Biochemist: The target is a probable bacterial nicotinate-nucleotide adenylyltransferase: MIRLGMFGGTFDPVHYGHLKPLEAARRELELDRILMLPNPQPPHKEHLVLTPYAHRKKMLQLALAEFPRLECADFEESAVGPAYTSDTVRRIIAILPPKERELWLIIGADSLLEMPLWHDPEAIFRDTKIAVLPRPRVNLEDARPDYKARVRILNTPLVDISATQIRESIKGGAVSSRLLPRSVLEYIRTNKLYEN

The starting design is a 91-residue minibinder: GLERELRRLFEAVYEAVAEGRTDGIYGYFKGIRLFAQEHIGEEIYNAFLREFLAVKSSKAAETPEEKKQRLARVVRKWYRESLRLLREKMQ

Here is the predicted structure of the unmutated complex.
Amino acid sequence: MIRLGMFGGTFDPVHYGHLKPLEAARRELELDRILMLPNPQPPHKEHLVLTPYAHRKKMLQLALAEFPRLECADFEESAVGPAYTSDTVRRIIAILPPKERELWLIIGADSLLEMPLWHDPEAIFRDTKIAVLPRPRVNLEDARPDYKARVRILNTPLVDISATQIRESIKGGAVSSRLLPRSVLEYIRTNKLYEN
Amino acid sequence: GLERELRRLFEAVYEAVAEGRTDGIYGYFKGIRLFAQEHIGEEIYNAFLREFLAVKSSKAAETPEEKKQRLARVVRKWYRESLRLLREKMQ
């Protein structure tokens, strides 16, 4: 039995507000690994400016040296066109034996609130178990009750770190290594990311 | 600049609503959330999301066209409010 988690994120940059709750989620759910899926260019977002995917993926890979059971995976990188969560789940299922897997989709509480807007959420419930990371300042009572009843709310730590906070701190010249791994911070400095 | 980007993000949701699509559009909303987190404040996005979903799930006696118009009004309302707050922050 292979017990796998999946977590998608922009990771611009990856930080301990991602990593620490996800490692705790891995332990709470007793997962062998969590596949960390950096988002490529999302559908209908050609006008939204993000740090290039190659940089976001590299920063993630560097960060995961500290977390050996969190693995960078890029099933979405090979996709042409928009990537939906249900499509990503189907690709993962296609390469894993169905009788030898337990697959968890791990999402933040903010994503739970957005679930009514997802493409085909019933397919996702059919093919995965869904776990939810509590997030600072997100009220789970705002979630649609029937979706909330079908997910597992985790007891992971609330780590109040955001990519916006980090990007603002770098722009101001004073970023703390307590917010993200030193290897990621060094990469950001070398490549002059977020300085403008 | 930023006002043009904000307009384009909300126009994407408006166009989807006009086409009768209210499922599979979370990508447009995620774009607005990211913009709001960066430039306006996430609380405006949360209010937009709440009102949009309330209308989407409403069981009011209305035609599909009437519901599309209600959803479109929600999108325009929160675009205008977001633009107002963006301009305040740019002062």

Where does it sit?

Structural biologist: Its Ile25, Tyr26, Phe29, Phe52 and Leu53 gather around target Leu117, which also forms backbone hydrogen bonds with binder residues 24 to 26. Binder Arg33 pairs with target Asp110 and Glu114, and binder Glu38 with target Arg167. These structures and all effects on binding are computed, not measured, and may be mistaken.

Biochemist: Each trial is compared with the reference, the best design so far. What does alanine in place of Gly31 do?

Structural biologist: It outperforms the start in silico and becomes the reference. Gly31 grazes target Lys45 and Leu48, while alanine has no stable contact, and binder Gly24 and Ile25 lose their backbone bonds to target Leu117. The contacts don't explain the gain; alanine may stabilize the binder's second helix.

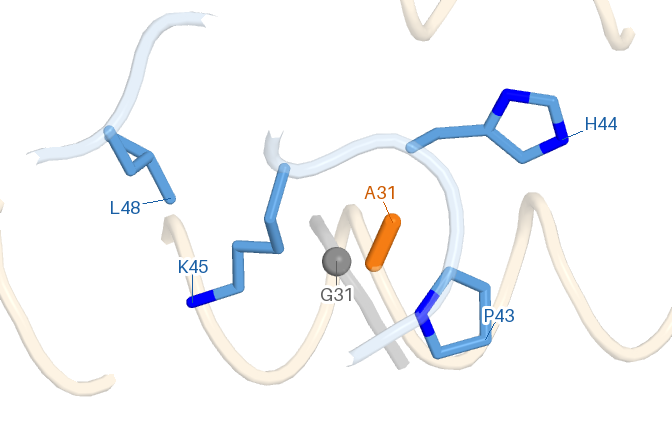
Alanine (orange) in place of Gly31 (gray), with target Pro43, His44, Lys45 and Leu48 in blue. The close-ups each come from a single predicted structure, whose polar contacts are dashed; the text counts only contacts that most of the models share.

Biochemist: And tyrosine in place of Arg50?

Structural biologist: That scores below the reference. A salt bridge from the third helix to target Asp142 becomes simple packing. The binder also shifts, losing its Glu38 hydrogen bond to target Thr164 and its Leu49 contact with target Leu113, so the cost may extend beyond the missing charge.

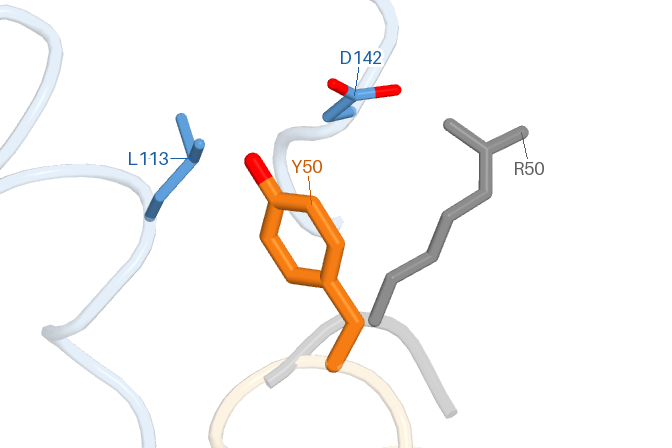
Tyrosine in place of Arg50, with target Leu113 and Asp142.

Biochemist: What about arginine in place of Glu5, with glutamate in place of Ser57?

Structural biologist: The pair is predicted to boost binding, and both edits are kept. In the first helix, Glu5 rests against target His47, whereas arginine hydrogen-bonds to its backbone. Ser57 has no steady partner, but glutamate forms a salt bridge with target Arg144, and binder Lys56 now meets target Leu117. Either edit could be responsible.

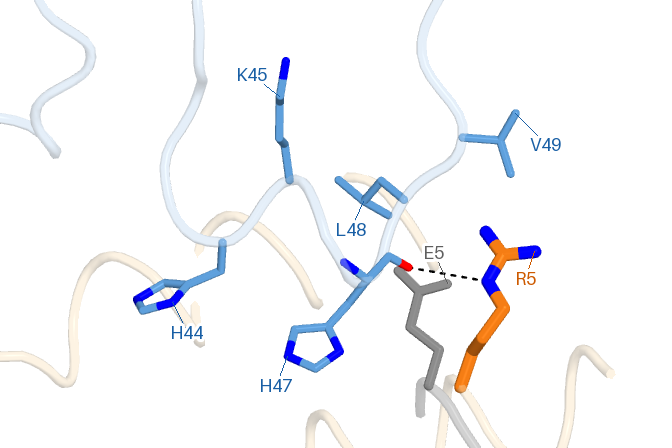
Arginine in place of Glu5, with target His47 and its neighbors.

Biochemist: How does asparagine in place of Arg33 fare?

Structural biologist: It underperforms in silico. From the second helix, arginine bridges target Asp110 and Glu114; the short, neutral asparagine only brushes Glu114. Backbone bonds to target Leu117 return, but apparently cannot make up for the lost charge pairing.

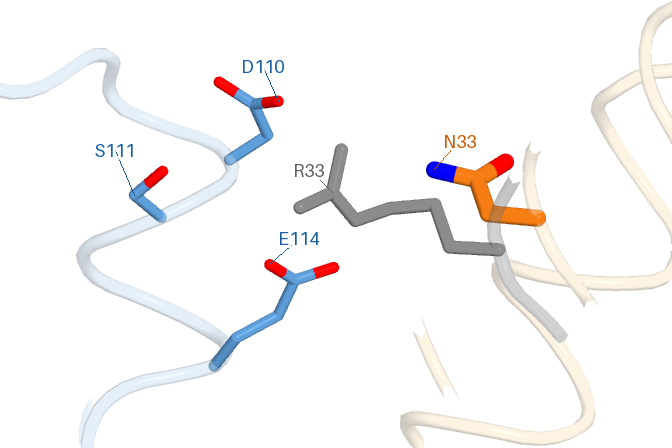
Asparagine in place of Arg33, with target Asp110, Ser111 and Glu114.

Biochemist: Alanine in place of Tyr45?

Structural biologist: That is a poorer predicted binder. The tyrosine, on the third helix, hydrogen-bonds to target Glu114, which alanine cannot do. Binder Arg33 also loses its bridge to target Asp110. Binder Lys30 picks up both acids, seemingly without compensating.

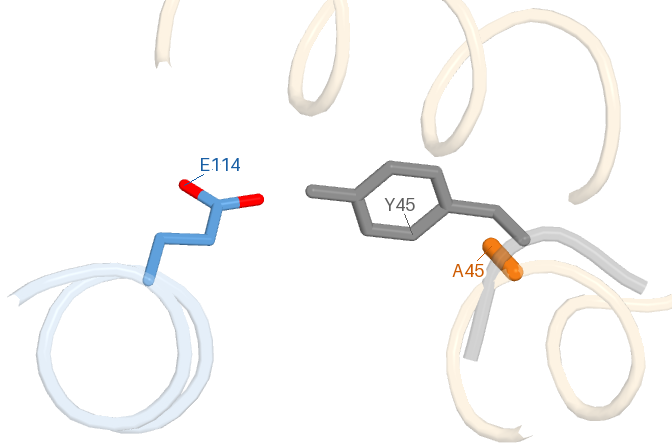
Alanine in place of Tyr45, with target Glu114.

Biochemist: What happens with leucine in place of Glu38?

Structural biologist: It comes out far behind in the prediction. This second-helix glutamate hydrogen-bonds to target Thr164 and pairs with target Arg167, while leucine hardly meets either. A hydrocarbon side chain probably leaves that polar patch unsatisfied.

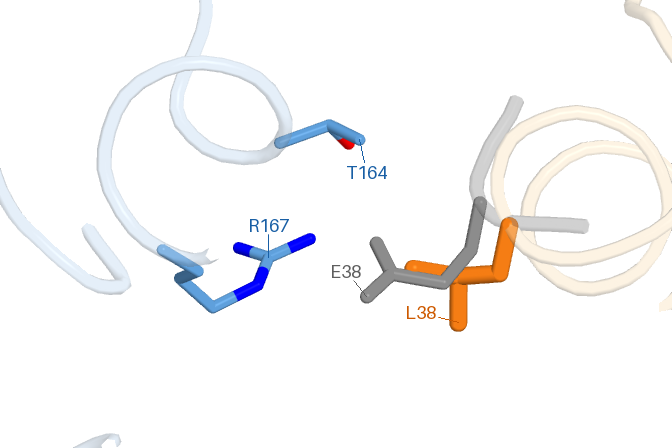
Leucine in place of Glu38, with target Thr164 and Arg167.

Biochemist: And histidine in place of Arg33?

Structural biologist: It is predicted to diminish binding. The salt bridges to target Asp110 and Glu114 fade to glancing contacts, although the binder gains backbone bonds to target Leu117 and Trp118. Histidine is shorter than arginine and mostly neutral, so it likely shares asparagine's limitations.

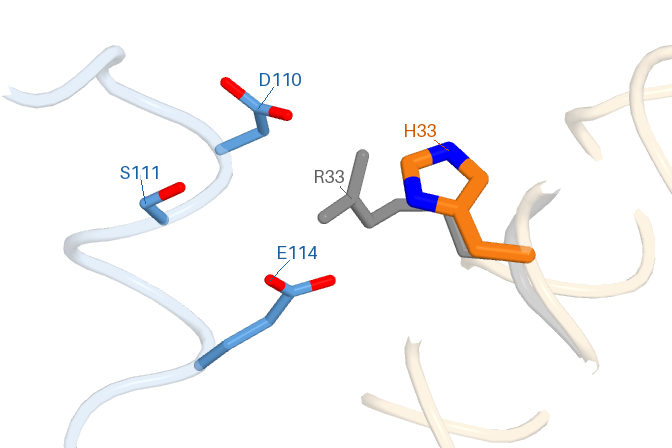
Histidine in place of Arg33, with target Asp110, Ser111 and Glu114.

Biochemist: What of glycine in place of Tyr26, together with tyrosine in place of Trp78?

Structural biologist: That scores far above the reference and replaces it. Tyr26, at the start of the second helix, lies against target Pro82, Glu114, Leu117 and Trp118 and hydrogen-bonds to Glu114. Glycine gives that up, but binder residues 24, 25 and 26 now all form backbone bonds with target Leu117. Binder Arg50 loses its bridge to target Asp142. Removing the ring may let the backbones fit together better. Position 78, in the fourth helix, has no lasting target contact either way, but its edit could contribute through the fold.

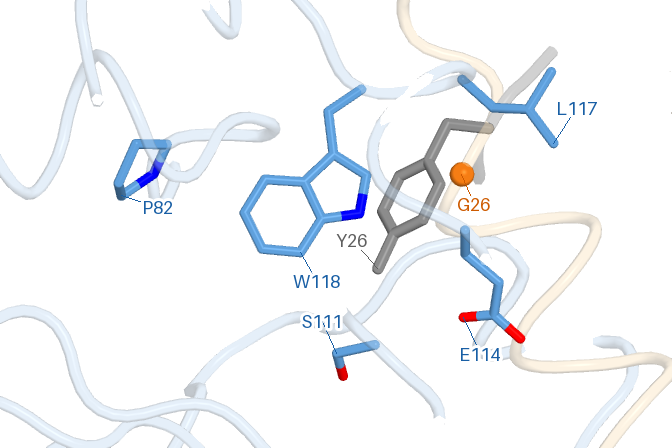
Glycine in place of Tyr26, with target Pro82, Glu114, Leu117 and Trp118.

Biochemist: Next, arginine in place of Phe29 and phenylalanine in place of Leu49?

Structural biologist: The pair underperforms severely in silico. In the reference, Phe29 contacts target Leu117, and Leu49 contacts target Leu113 and Glu114. The variant cannot be placed reliably, so its contacts are unknown. Added charge or bulk could disrupt this largely nonpolar cluster.

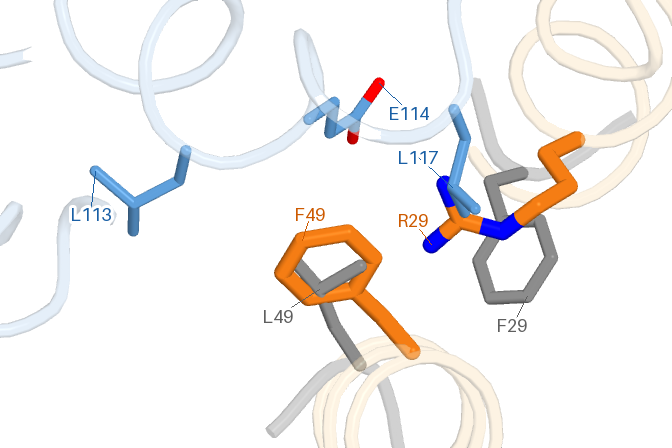
Arginine in place of Phe29 and phenylalanine in place of Leu49, with target Leu113, Glu114 and Leu117.

Biochemist: Aspartate in place of Tyr28?

Structural biologist: It scores about level with the reference, which stays. Both side chains lean on target His44 from the second helix, and aspartate adds a hydrogen bond to it. The aromatic ring seems dispensable here.

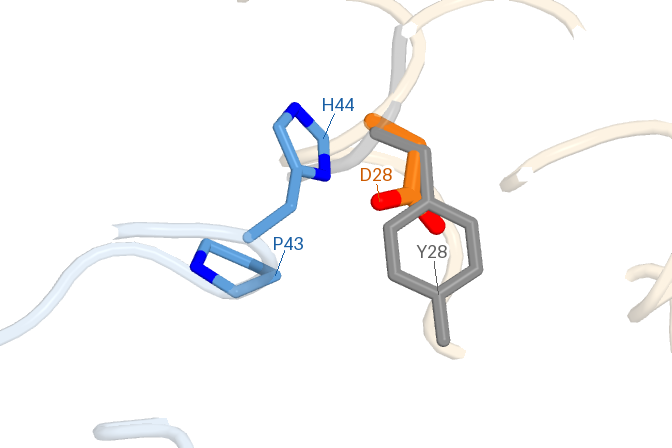
Aspartate in place of Tyr28, with target Pro43 and His44.

Biochemist: And valine in place of Thr22, with threonine in place of Tyr28?

Structural biologist: Predicted binding is essentially unchanged, and neither edit is kept. Loop position 22 only skims the target with either residue. Thr28 retains the packing against target His44 and adds a hydrogen bond, and binder Arg50 regains target Asp142. Extra polar contacts need not pay, perhaps because they replace bonds to water.

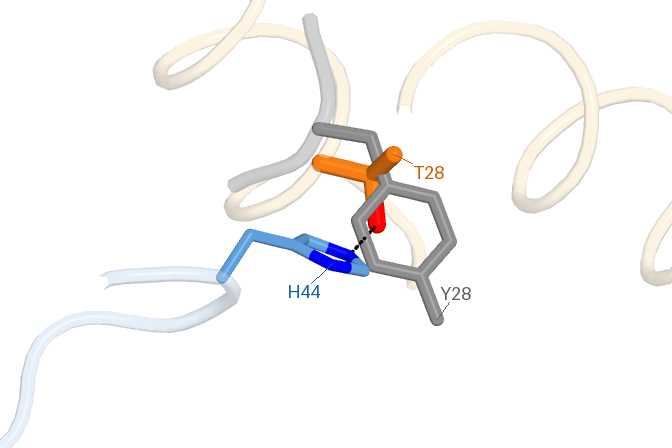
Threonine in place of Tyr28, with target His44.

Biochemist: How about lysine in place of Arg33 and isoleucine in place of Leu49?

Structural biologist: They come out behind in the prediction. Lysine keeps the bridges to target Asp110 and Glu114 but loses arginine's packing against Asp110. Isoleucine keeps target Glu114 while trading target Leu113 for Leu117. New contacts elsewhere don't rescue the pair. Shape may matter even when charge and hydrophobicity are conserved, though neither edit is isolated.

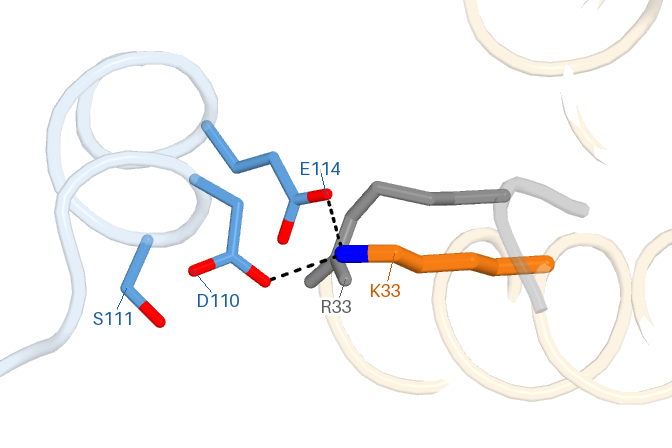
Lysine in place of Arg33, with target Asp110, Ser111 and Glu114.

Biochemist: Tyrosine in place of Leu49, with isoleucine in place of Phe52?

Structural biologist: That makes a much poorer predicted binder. These third-helix residues normally cover target Leu113, Glu114 and Leu117, and the variant has no dependable modelled position. Both trials with a ring at 49 fare badly, which suggests crowding, but each also removes a phenylalanine that contacts target Leu117.

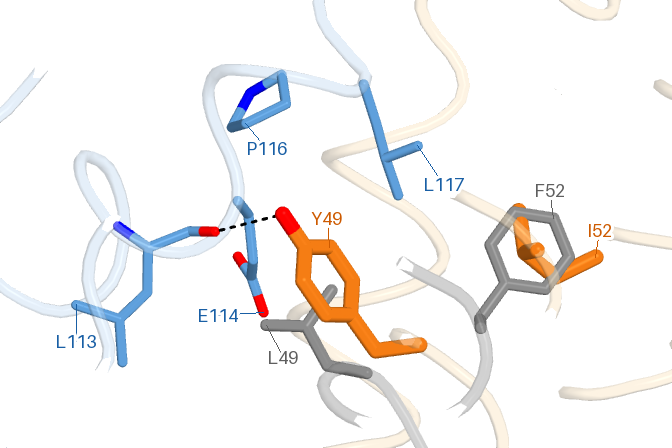
Tyrosine in place of Leu49 and isoleucine in place of Phe52, with target Leu113, Glu114, Pro116 and Leu117.

Biochemist: What do aspartate in place of Glu38 and glutamine in place of Glu57 do?

Structural biologist: They roughly tie with the reference in silico, so it stands. Aspartate preserves the salt bridge to target Arg167 and hydrogen-bonds to target Thr164. Glutamine exchanges the salt bridge with target Arg144 for a hydrogen bond and packing. Both keep their partners, which probably explains the tie.

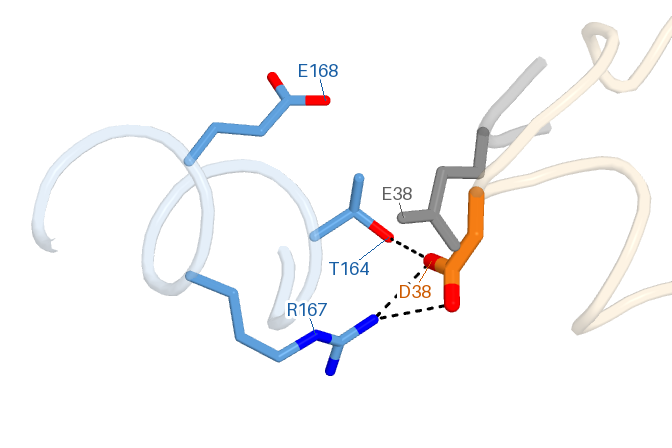
Aspartate in place of Glu38, with target Thr164, Arg167 and Glu168.

Biochemist: And glutamine in place of Glu57 alone?

Structural biologist: It comes out about even in the prediction and is not kept. A hydrogen bond again replaces the bridge to target Arg144, while binder Arg50 regains target Asp142. A neutral polar partner appears sufficient at 57.

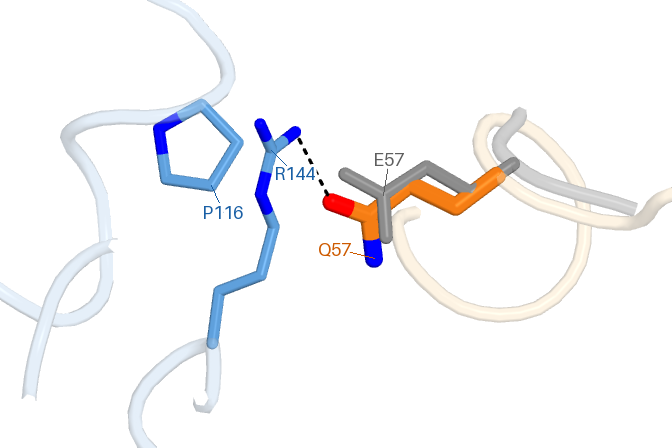
Glutamine in place of Glu57, with target Pro116 and Arg144.

Biochemist: Tyrosine in place of Asp23, plus alanine in place of Glu57?

Structural biologist: This variant scores below the reference. Either residue at loop position 23 only grazes target Leu117, Trp118 and His119. Alanine loses target Arg144, and binder Lys56 leaves target Leu117. Those losses are a plausible cause, although the loop edit may contribute.

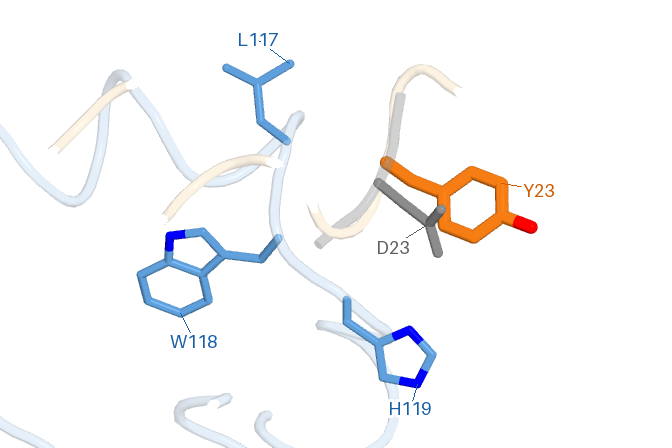
Tyrosine in place of Asp23, with target Leu117, Trp118 and His119.

Biochemist: What about isoleucine in place of Thr22 and lysine in place of Ile25?

Structural biologist: Together they are predicted to diminish binding sharply. Position 22 stays marginal. Lys25 keeps the loop's backbone bond to target Leu117, but its side chain lies against target Tyr84 instead of Leu117, and binder Gly26 loses its backbone bond. Isoleucine at 25 may hold this segment in position, though the two edits are not separated.

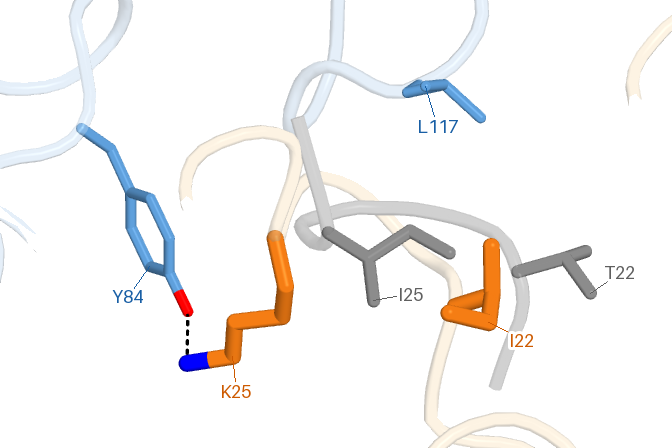
Isoleucine in place of Thr22 and lysine in place of Ile25, with target Tyr84 and Leu117.

Biochemist: Which design is best overall?

Structural biologist: The one carrying arginine in place of Glu5, glycine in place of Tyr26, alanine in place of Gly31, glutamate in place of Ser57 and tyrosine in place of Trp78. It far outperforms the start in silico, with a confidently modelled interface.

Its sequence is: GLERRLRRLFEAVYEAVAEGRTDGIGGYFKAIRLFAQEHIGEEIYNAFLREFLAVKESKAAETPEEKKQRLARVVRKYYRESLRLLREKMQ

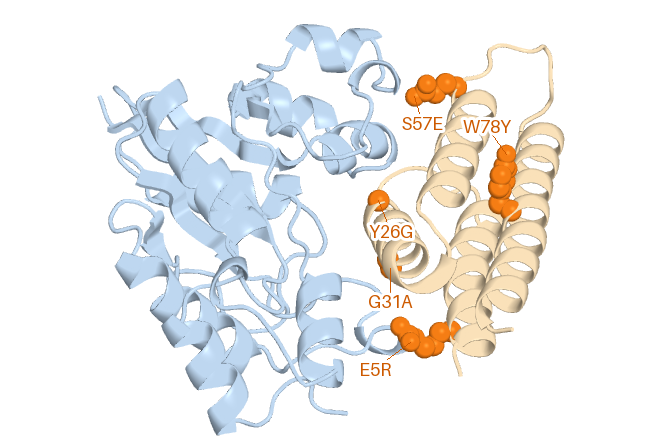
The whole final complex, with the target pale blue, the binder pale orange and side chains that differ from the start as orange spheres.

Biochemist: So what does this target want from a binder?

Structural biologist: The predictions favor holding target Leu117 in two ways: backbone hydrogen bonds from binder residues 24 to 26, and nonpolar packing from Ile25, Phe29, Phe52 and Leu53, with Leu49 alongside. They favor alanine over glycine at 31, and glycine at 26, at least when paired with tyrosine at 78.

Around that center, they favor arginine at 33 for target Asp110 and Glu114, tyrosine at 45 for target Glu114, an acid at 38 for target Thr164 and Arg167, and glutamate or glutamine at 57 for target Arg144. Arginine is preferred to tyrosine at 50, while 28 tolerates smaller polar residues.

They argue against shorter neutral residues at 33, alanine at 45 and especially leucine at 38. On the evidence of paired edits only, they also argue against positive charge at 25 or 29, aromatic rings at 49 and isoleucine at 52, all in the cluster around target Leu117.